Biochemist: The target is a putative restriction endonuclease domain-containing protein from Nostocales.

Target sequence: MARKHSLRSAKPITIPATGSEPEPDVAIVQPLRTIYRTRHPYPENVFLIIEYSNTSLNKDLDPKKKAYAVAGILEYWVVDLQNHVLKVFRNPVNGSYTDEVTLVDGEISPVSFPEIKISVKRLLT

Starting nanobody binder, numbered sequentially: QVQLQESGGGLVQAGGSLRLSCAASGSIFSIFDTGWYRQAPGKEREFVAAITYNDNTFYADSVKGRFTISRDNAKNTVYLQMNSLKPEDTAVYYCAVLLRGSLTPFYWGQGTQVTVSS

A model of the two together, with the target as the first chain:
Amino acid sequence: MARKHSLRSAKPITIPATGSEPEPDVAIVQPLRTIYRTRHPYPENVFLIIEYSNTSLNKDLDPKKKAYAVAGILEYWVVDLQNHVLKVFRNPVNGSYTDEVTLVDGEISPVSFPEIKISVKRLLT
Amino acid sequence: QVQLQESGGGLVQAGGSLRLSCAASGSIFSIFDTGWYRQAPGKEREFVAAITYNDNTFYADSVKGRFTISRDNAKNTVYLQMNSLKPEDTAVYYCAVLLRGSLTPFYWGQGTQVTVSS
């Protein structure tokens, strides 16, 4: 059975607009295995980026959030393990995410994978 | 790029033991939860055991006390030690990767057959 996605852990993605290659903790990308032998995923290949943090990053989120929104990354999660909150950024428009929510409990699914249910409380502990 | 390869299945007599291995193609255990699921013929795939990224373990009631999940970070491998095997443990066993906090596996291996004869 062909896989519908590829998981990447601490591997680069290429953002041509800024000339950068960040290495997010998790990137869920299109399943283009042979292509990824010759280049890293581009923003249009990315369904979801997740960053886990044990430090207070509220002031330090803006550079990554801005870079991913400018690149058009569809969905970006910051798991703040110090403050026990999940920050969810969706719908990049004109270089900004227009959907921003902060969750402390309940359940969430990635936009691209609605069948995957994540307990926010479990995620944060 | 994360890939999973199960091994260690086979034929064993009731009361015996097997150790299943799940090798990952990269360092995944600091980021993802992992687990074992099984599917007997004509039945739905069912949860067996899980180990979280931070070493909490969980077991289905039917295997508690008999099965032990563990991992070796240096080898990028998760194990399922299966003791006191019963014929009802006969199934294909699948290694799975879960996003943290997920109730649904996100990635599956190809599976390894375990057959327990009476």
């Amino acid at each position: 059975m062909a896989r519908k996605h590829s998981l990447r852990s601490a591997k680069p993605i290429t953002i041509p607009a800024t000339g950068s290659e960040p290495e997010p903790d998790v990137a869920i990308v299109q399943p283009l295995r042979t292509i990824y032998r010759t280049r890293h995923p581009y923003p249009e290949n990315v369904f979801l980026i997740i960053e886990y943090s044990n430090t207070s990053l509220n002031k330090d989120l803006d550079p990554k959030k801005k870079a991913y929104a400018v690149a058009g990354i569809l969905e970006y999660w910051v798991v703040d393990l110090q403050n026990h909150v999940l920050k969810v950024f969706r719908n990049p428009v004109n270089g900004s995410y227009t959907d921003e929510v902060t969750l402390v409990d309940g359940e969430i699914s990635p936009v691209s994978f609605p069948e995957i249910k994540i307990s926010v409380k479990r995620l944060l502990t | 790029q994360v890939q999973l390869q199960e091994s260690g299945g086979g034929l064993v007599q009731a009361g015996g033991s097997l150790r299943l291995s799940c090798a990952a193609s990269g360092s995944i255990f600091s980021i993802f939860d992992t687990g074992w699921y099984r599917q007997a013929p004509g039945k739905e795939r069912e949860f067996v055991a899980a180990i979280t990224y931070n070493d909490n373990t969980f077991y289905a009631d039917s295997v508690k006390g008999r099965f032990t999940i563990s991992r070796d970070n240096a080898k990028n491998t998760v194990y399922l030690q299966m003791n006191s095997l019963k014929p009802e443990d006969t199934a294909v066993y699948y290694c799975a990767v879960l996003l943290r906090g997920s109730l649904t596996p996100f990635y599956w291996g190809q599976g390894t057959q375990v057959t327990v004869s009476s």

Every structure and every effect on binding here comes from computation, not experiment.

Does Gly101→Tyr, in the binder's CDR3, strengthen its hold on the target? The glycine makes a backbone-to-backbone hydrogen bond with target Ser119.

Structural biologist: No, predicted binding gets much weaker, and no reliable pose emerges. The backbone pairing may leave little room for a side chain.

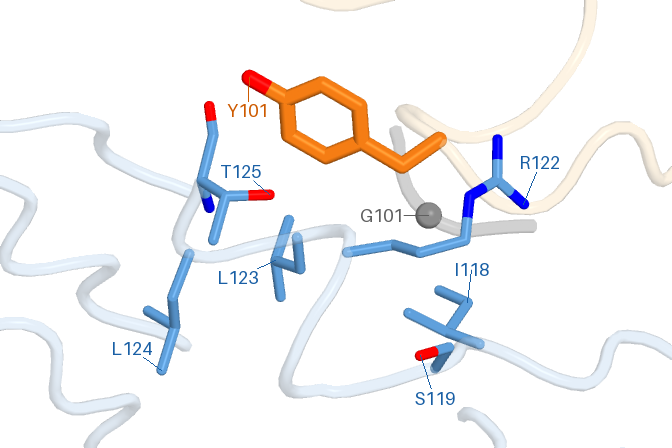
Gly101→Tyr overlaid on the earlier pose near target Ser119 and Arg122, with the old side chain gray, the new one orange and target residues blue. Here and below, any dashes link polar atoms that lie close in one sampled model; the description keeps to bonds found in a majority of the models.

Biochemist: Would Gly101→Trp, at the same spot against target Ser119, bind weaker than the running best, or stronger?

Structural biologist: Much weaker, by prediction, again without a dependable pose. An indole probably crowds this close backbone approach.

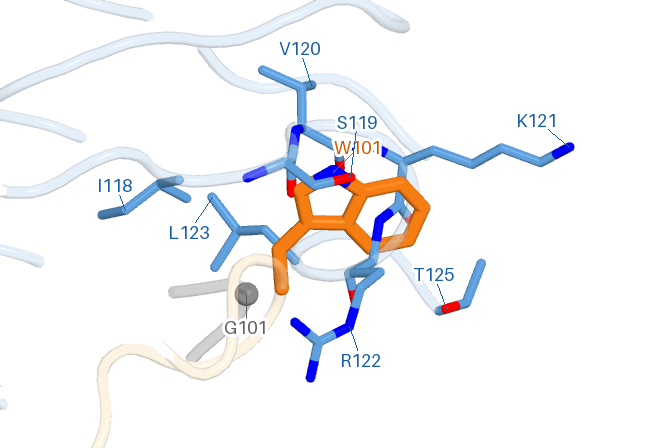
Gly101→Trp overlaid on the earlier pose near target Ser119 and Leu123.

Biochemist: Binder Thr104, also in CDR3, rests against target Ile116. Is Thr104→His likely to hurt the interaction?

Structural biologist: Yes, it is predicted to hurt badly, and the binder's placement becomes uncertain. Compact threonine may fit against that isoleucine where a larger, polar ring cannot.

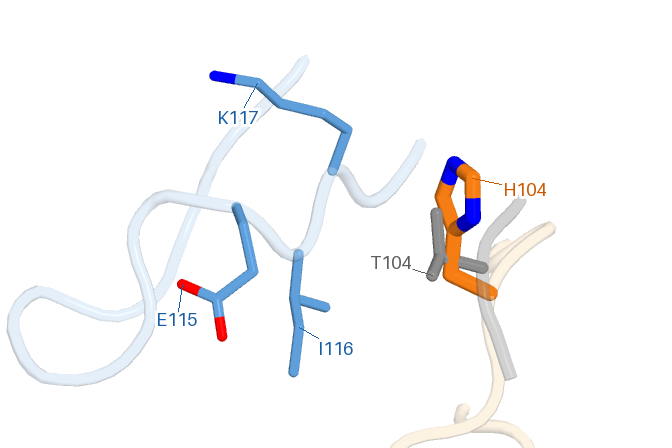
Thr104→His beside target Glu115, Ile116 and Lys117.

Biochemist: Does the binder do better with Gly101→Ile, replacing the glycine that pairs with target Ser119?

Structural biologist: No, far worse in the prediction, with no convincing pose. Isoleucine branches right beside the backbone, which could obstruct the pairing or restrict the loop.

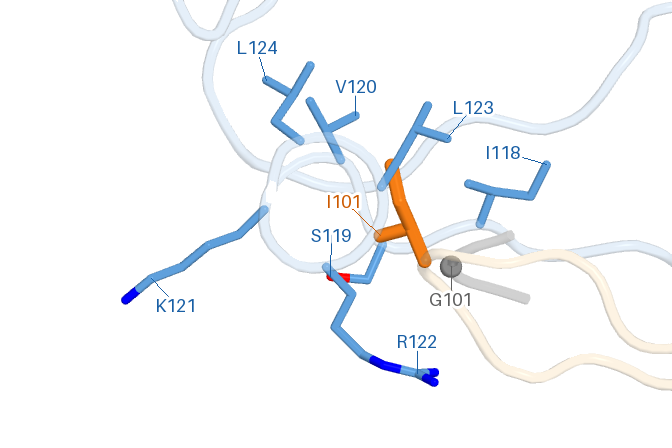
Gly101→Ile overlaid on the earlier pose near target Ile118 and Ser119.

Biochemist: In CDR1, binder Ile31 only grazes target Ser9, Asp25, Val26 and Tyr52. Does Ile31→His strengthen the hold?

Structural biologist: No, predicted binding stays roughly where it was, so Ile31 remains. The histidine hydrogen-bonds to target Ser9 and the Asp25 backbone, and lies against Asp25, Val26 and Tyr52. The cost of stripping water from these polar groups may cancel the benefit.

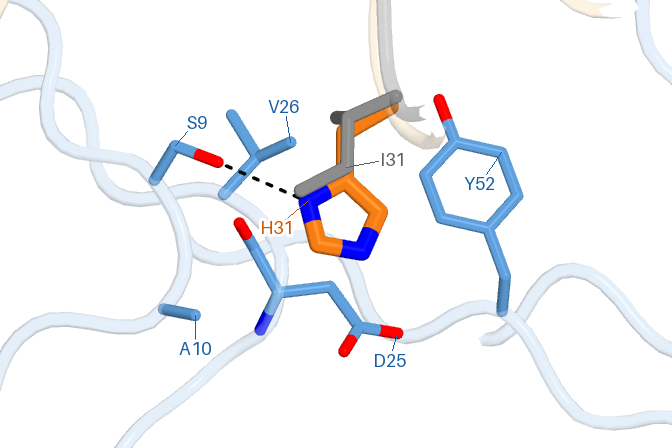
Ile31→His among target Ser9, Asp25, Val26 and Tyr52.

Biochemist: Binder Ser102 in CDR3 brushes target Ile116, Lys117, Ile118 and Arg122. Would Ser102→Tyr bind weaker or stronger?

Structural biologist: Far weaker, most likely; the model finds no trustworthy pose. Light contact need not mean spare room, and the ring may be too large here.

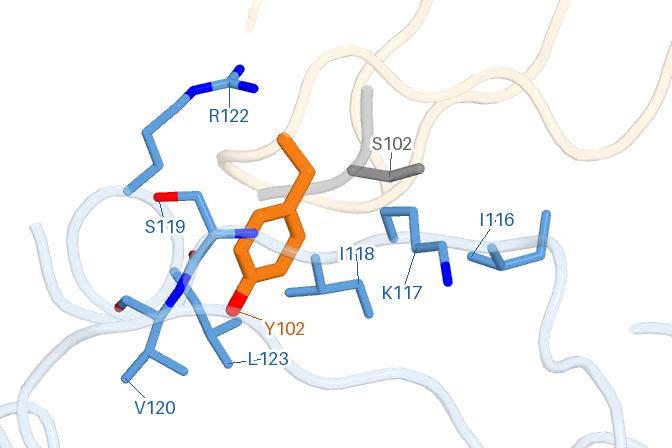
Ser102→Tyr overlaid on the earlier pose near target Ile116, Lys117, Ile118 and Arg122.

Biochemist: Is Gly101→Ser, at the backbone pairing with target Ser119, likely to hurt?

Structural biologist: Yes, the predicted loss is large, and the pose is unreliable. Since serine fares like the bulky residues, I infer that the position needs glycine itself, for its lack of a side chain or the backbone angles it allows.

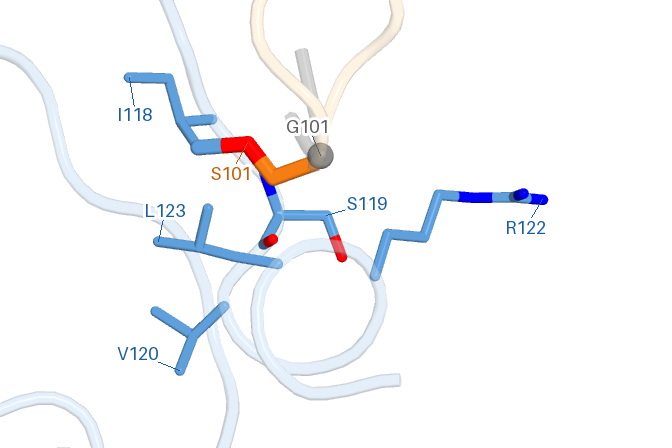
Gly101→Ser near target Ile118, Ser119 and Arg122.

Biochemist: Binder Leu99 in CDR3 sits against target Ile28 and Ile118. Is binding better with Leu99→Tyr?

Structural biologist: No, it is predicted to be much worse, with no settled pose. Leucine plausibly suits those two aliphatic side chains better than a longer, rigid ring with a polar tip.

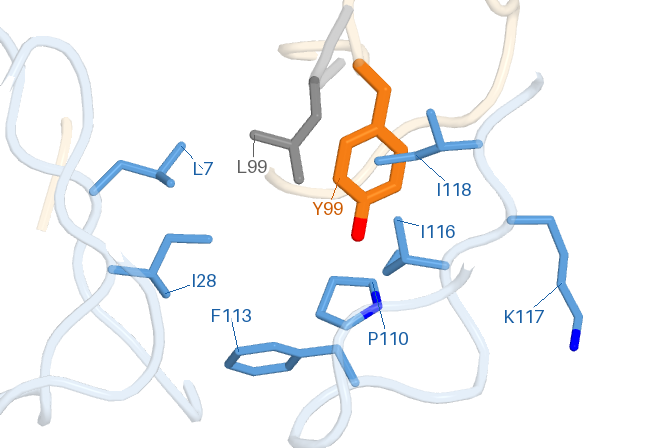
Leu99→Tyr overlaid on the earlier pose near target Ile28, Ile116 and Ile118.

Biochemist: Its neighbor, binder Arg100, lies against target Tyr52. Does Arg100→Asp strengthen the hold?

Structural biologist: No, computed binding gets much weaker, and the binder cannot be placed with confidence. Arginine can lay its long chain and flat, positive end along an aromatic ring, and short, negative aspartate probably cannot substitute.

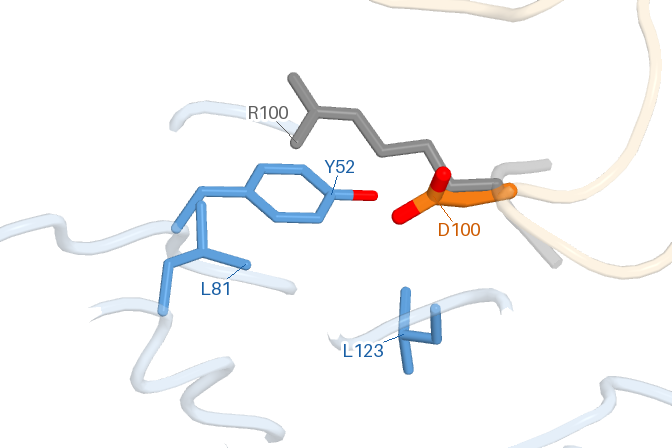
Arg100→Asp overlaid on the earlier pose near target Tyr52, Leu81 and Leu123.

Biochemist: Binder Ser27 in CDR1 makes only glancing contact with target Ser9. Would Ser27→Ile bind weaker or stronger?

Structural biologist: Stronger, by prediction, and it becomes the running best. The isoleucine itself just skims target Leu7 and Ser9. However, binder Ile28 gains a backbone hydrogen bond to Ser9, binder Phe32 also meets Ser9, and binder Asn54 bonds to the target's Thr125 backbone. Binder Phe106 loses its backbone bond to target His5. The benefit may be indirect, through a better-seated CDR1.

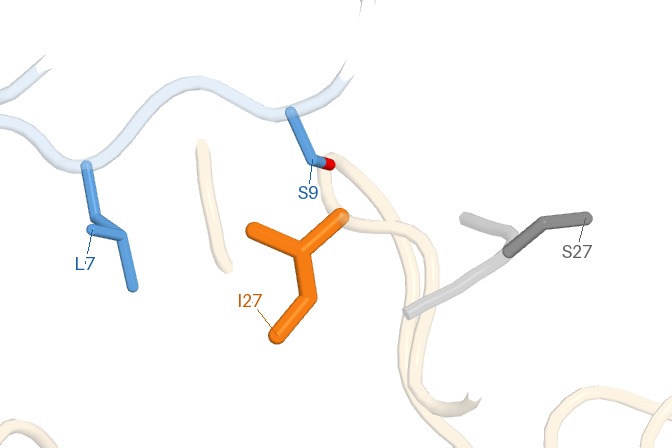
Ser27→Ile beside target Leu7 and Ser9, with the old binder overlaid on the new pose.

Biochemist: With Ile27 carried forward, is Arg100→Val likely to hurt? The arginine still leans on target Tyr52.

Structural biologist: Yes, severely in the prediction, leaving no credible pose. Neutral valine fails as aspartate does, so the likely problem is losing arginine's reach or positive charge, more than adding a negative one.

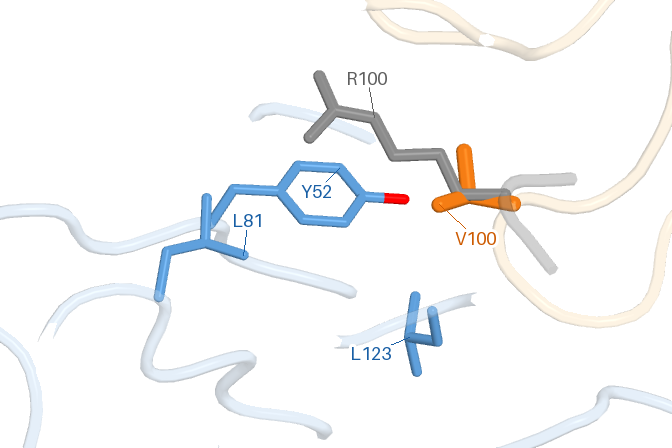
Arg100→Val overlaid on the earlier pose near target Tyr52, Leu81 and Leu123.

Biochemist: Binder Asn56 in CDR2 has no lasting contact with the target. Is binding better with Asn56→Asp?

Structural biologist: No, it is predicted to be about the same, so Asn56 stays. The aspartate finds no steady partner either. A few contacts appear elsewhere, but the new charge seems to lie outside the working interface.

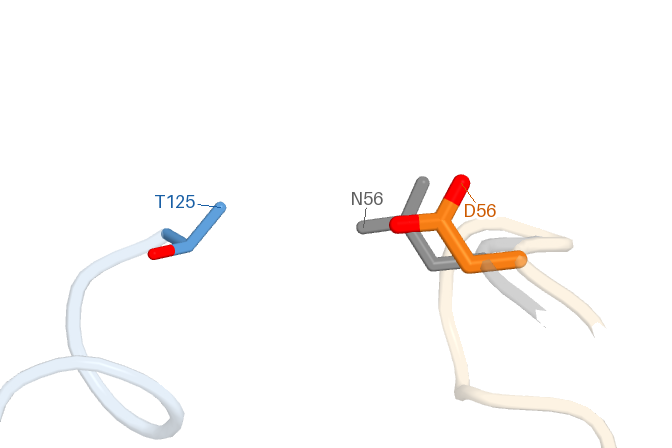
Asn56→Asp with target Thr125.

Biochemist: Does Ile27→Phe strengthen the hold? That binder isoleucine lightly touches target Leu7 and Ser9.

Structural biologist: No, modelled binding gets weaker. The phenylalanine makes no stable contact, and binder Ile28 and Ile31 lose their interactions with target Ser9, though binder Val2 and Ser102 gain packing. Shape apparently matters beyond hydrophobicity, and the ring may unsettle CDR1.

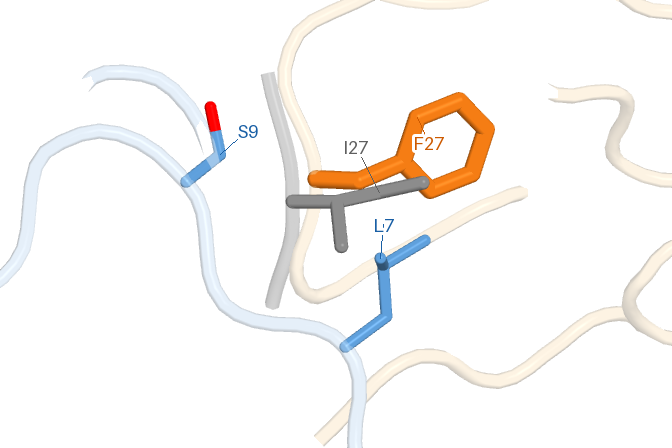
Ile27→Phe beside target Leu7 and Ser9.

Biochemist: Binder Phe106 in CDR3 nestles among target His5, Leu7, Ile28 and Ile116. Would Phe106→Asn bind weaker or stronger?

Structural biologist: Much weaker, the prediction says. Asparagine only grazes target Arg3 and Ile116, and binder Thr104 loses its packing against Ile116. A small polar amide probably leaves this largely hydrophobic patch uncovered.

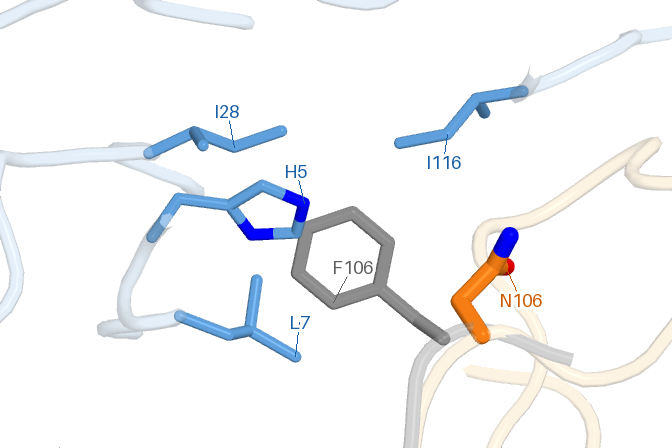
Phe106→Asn among target His5, Leu7, Ile28 and Ile116.

Biochemist: Is Phe106→Leu, facing those same target residues, likely to hurt?

Structural biologist: No, it is predicted to help, and it joins Ile27 in the running best. Leucine keeps the phenylalanine's packing partners and restores the backbone hydrogen bond to target His5, while binder Ile27 settles against target Leu7. A smaller hydrophobic side chain may cover the patch while letting the backbone come closer.

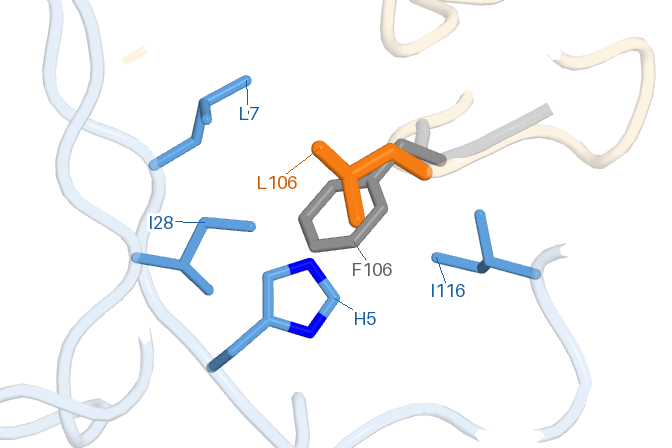
Phe106→Leu among target His5, Leu7, Ile28 and Ile116.

Biochemist: Binder Asn54 in CDR2 hydrogen-bonds to the backbone of target Thr125. Is binding better with Asn54→Phe?

Structural biologist: No, it is predicted to be worse. The ring rests on target Leu124 and Thr125, and binder Asn56 takes over the hydrogen bond. But binder Leu106 loses its bond to target His5 and its contact with target Ile28. Perhaps accommodating the ring shifts the binder away from a more valuable patch.

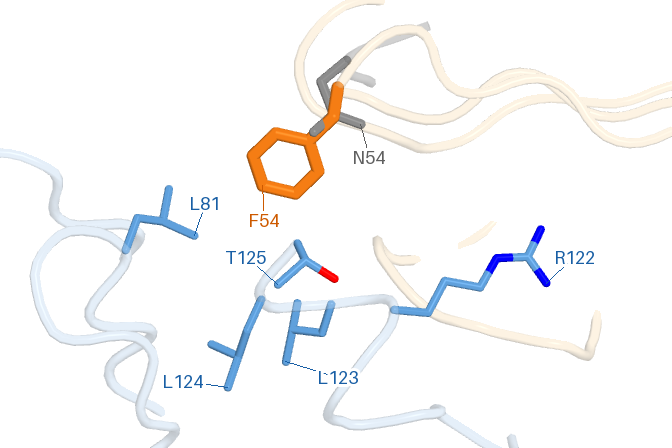
Asn54→Phe near target Leu124 and Thr125.

Biochemist: Binder Leu103 in CDR3 makes slight contact with target Lys117 and Arg122. Does Leu103→Tyr strengthen the hold?

Structural biologist: No, predicted binding gets weaker. Tyrosine pairs backbones with target Lys117 and lies against Ser119 and Arg122, yet binder Leu106 again loses its His5 bond and its contact with target Ile28. The local gain seems to cost more along the loop.

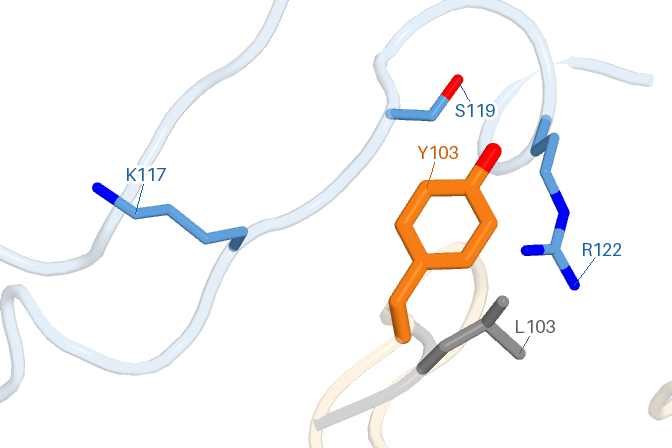
Leu103→Tyr near target Lys117, Ser119 and Arg122.

Biochemist: Which design comes out best overall?

Structural biologist: Ser27→Ile/Phe106→Leu, which is predicted to bind far better than the starting nanobody, with a confidently modelled interface.

Its sequence is: QVQLQESGGGLVQAGGSLRLSCAASGIIFSIFDTGWYRQAPGKEREFVAAITYNDNTFYADSVKGRFTISRDNAKNTVYLQMNSLKPEDTAVYYCAVLLRGSLTPLYWGQGTQVTVSS

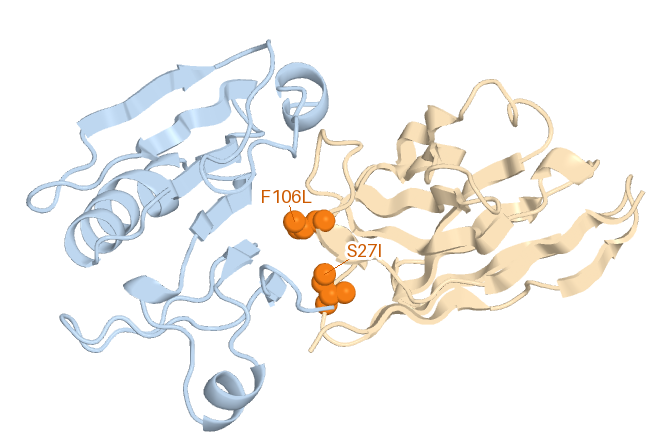
The final complex, with the target pale blue, the binder pale orange and the side chains that differ from the start as orange spheres.

Biochemist: What does this target want from a binder?

Structural biologist: The predictions favor a closely fitted CDR3 that covers hydrophobic strand surfaces and pairs with exposed backbone. Binder position 99 suits leucine, against target Ile28 and Ile118, and position 100 suits arginine, against target Tyr52. Glycine is strongly favored at 101, pairing with target Ser119. Compact residues suit 102 and 104: serine bonding to the target's Lys117 backbone, and threonine against target Ile116. Position 106 needs a hydrophobic side chain, with leucine preferred, to cover target His5, Leu7, Ile28 and Ile116 while keeping its backbone bond to His5.

Around that core, the predictions favor isoleucine at binder 27 beside target Leu7, with binder Ile28, Ile31 and Phe32 seated at target Ser9, and asparagine at binder 54 reaching the target's Thr125 backbone.

They argue against any side chain at binder 101, short replacements at 100, a small polar residue at 106, and rings at 27, 54, 99, 102, 103 or 104. Extra contacts alone bring no assured gain in predicted binding, particularly when they come at the expense of those around Leu106.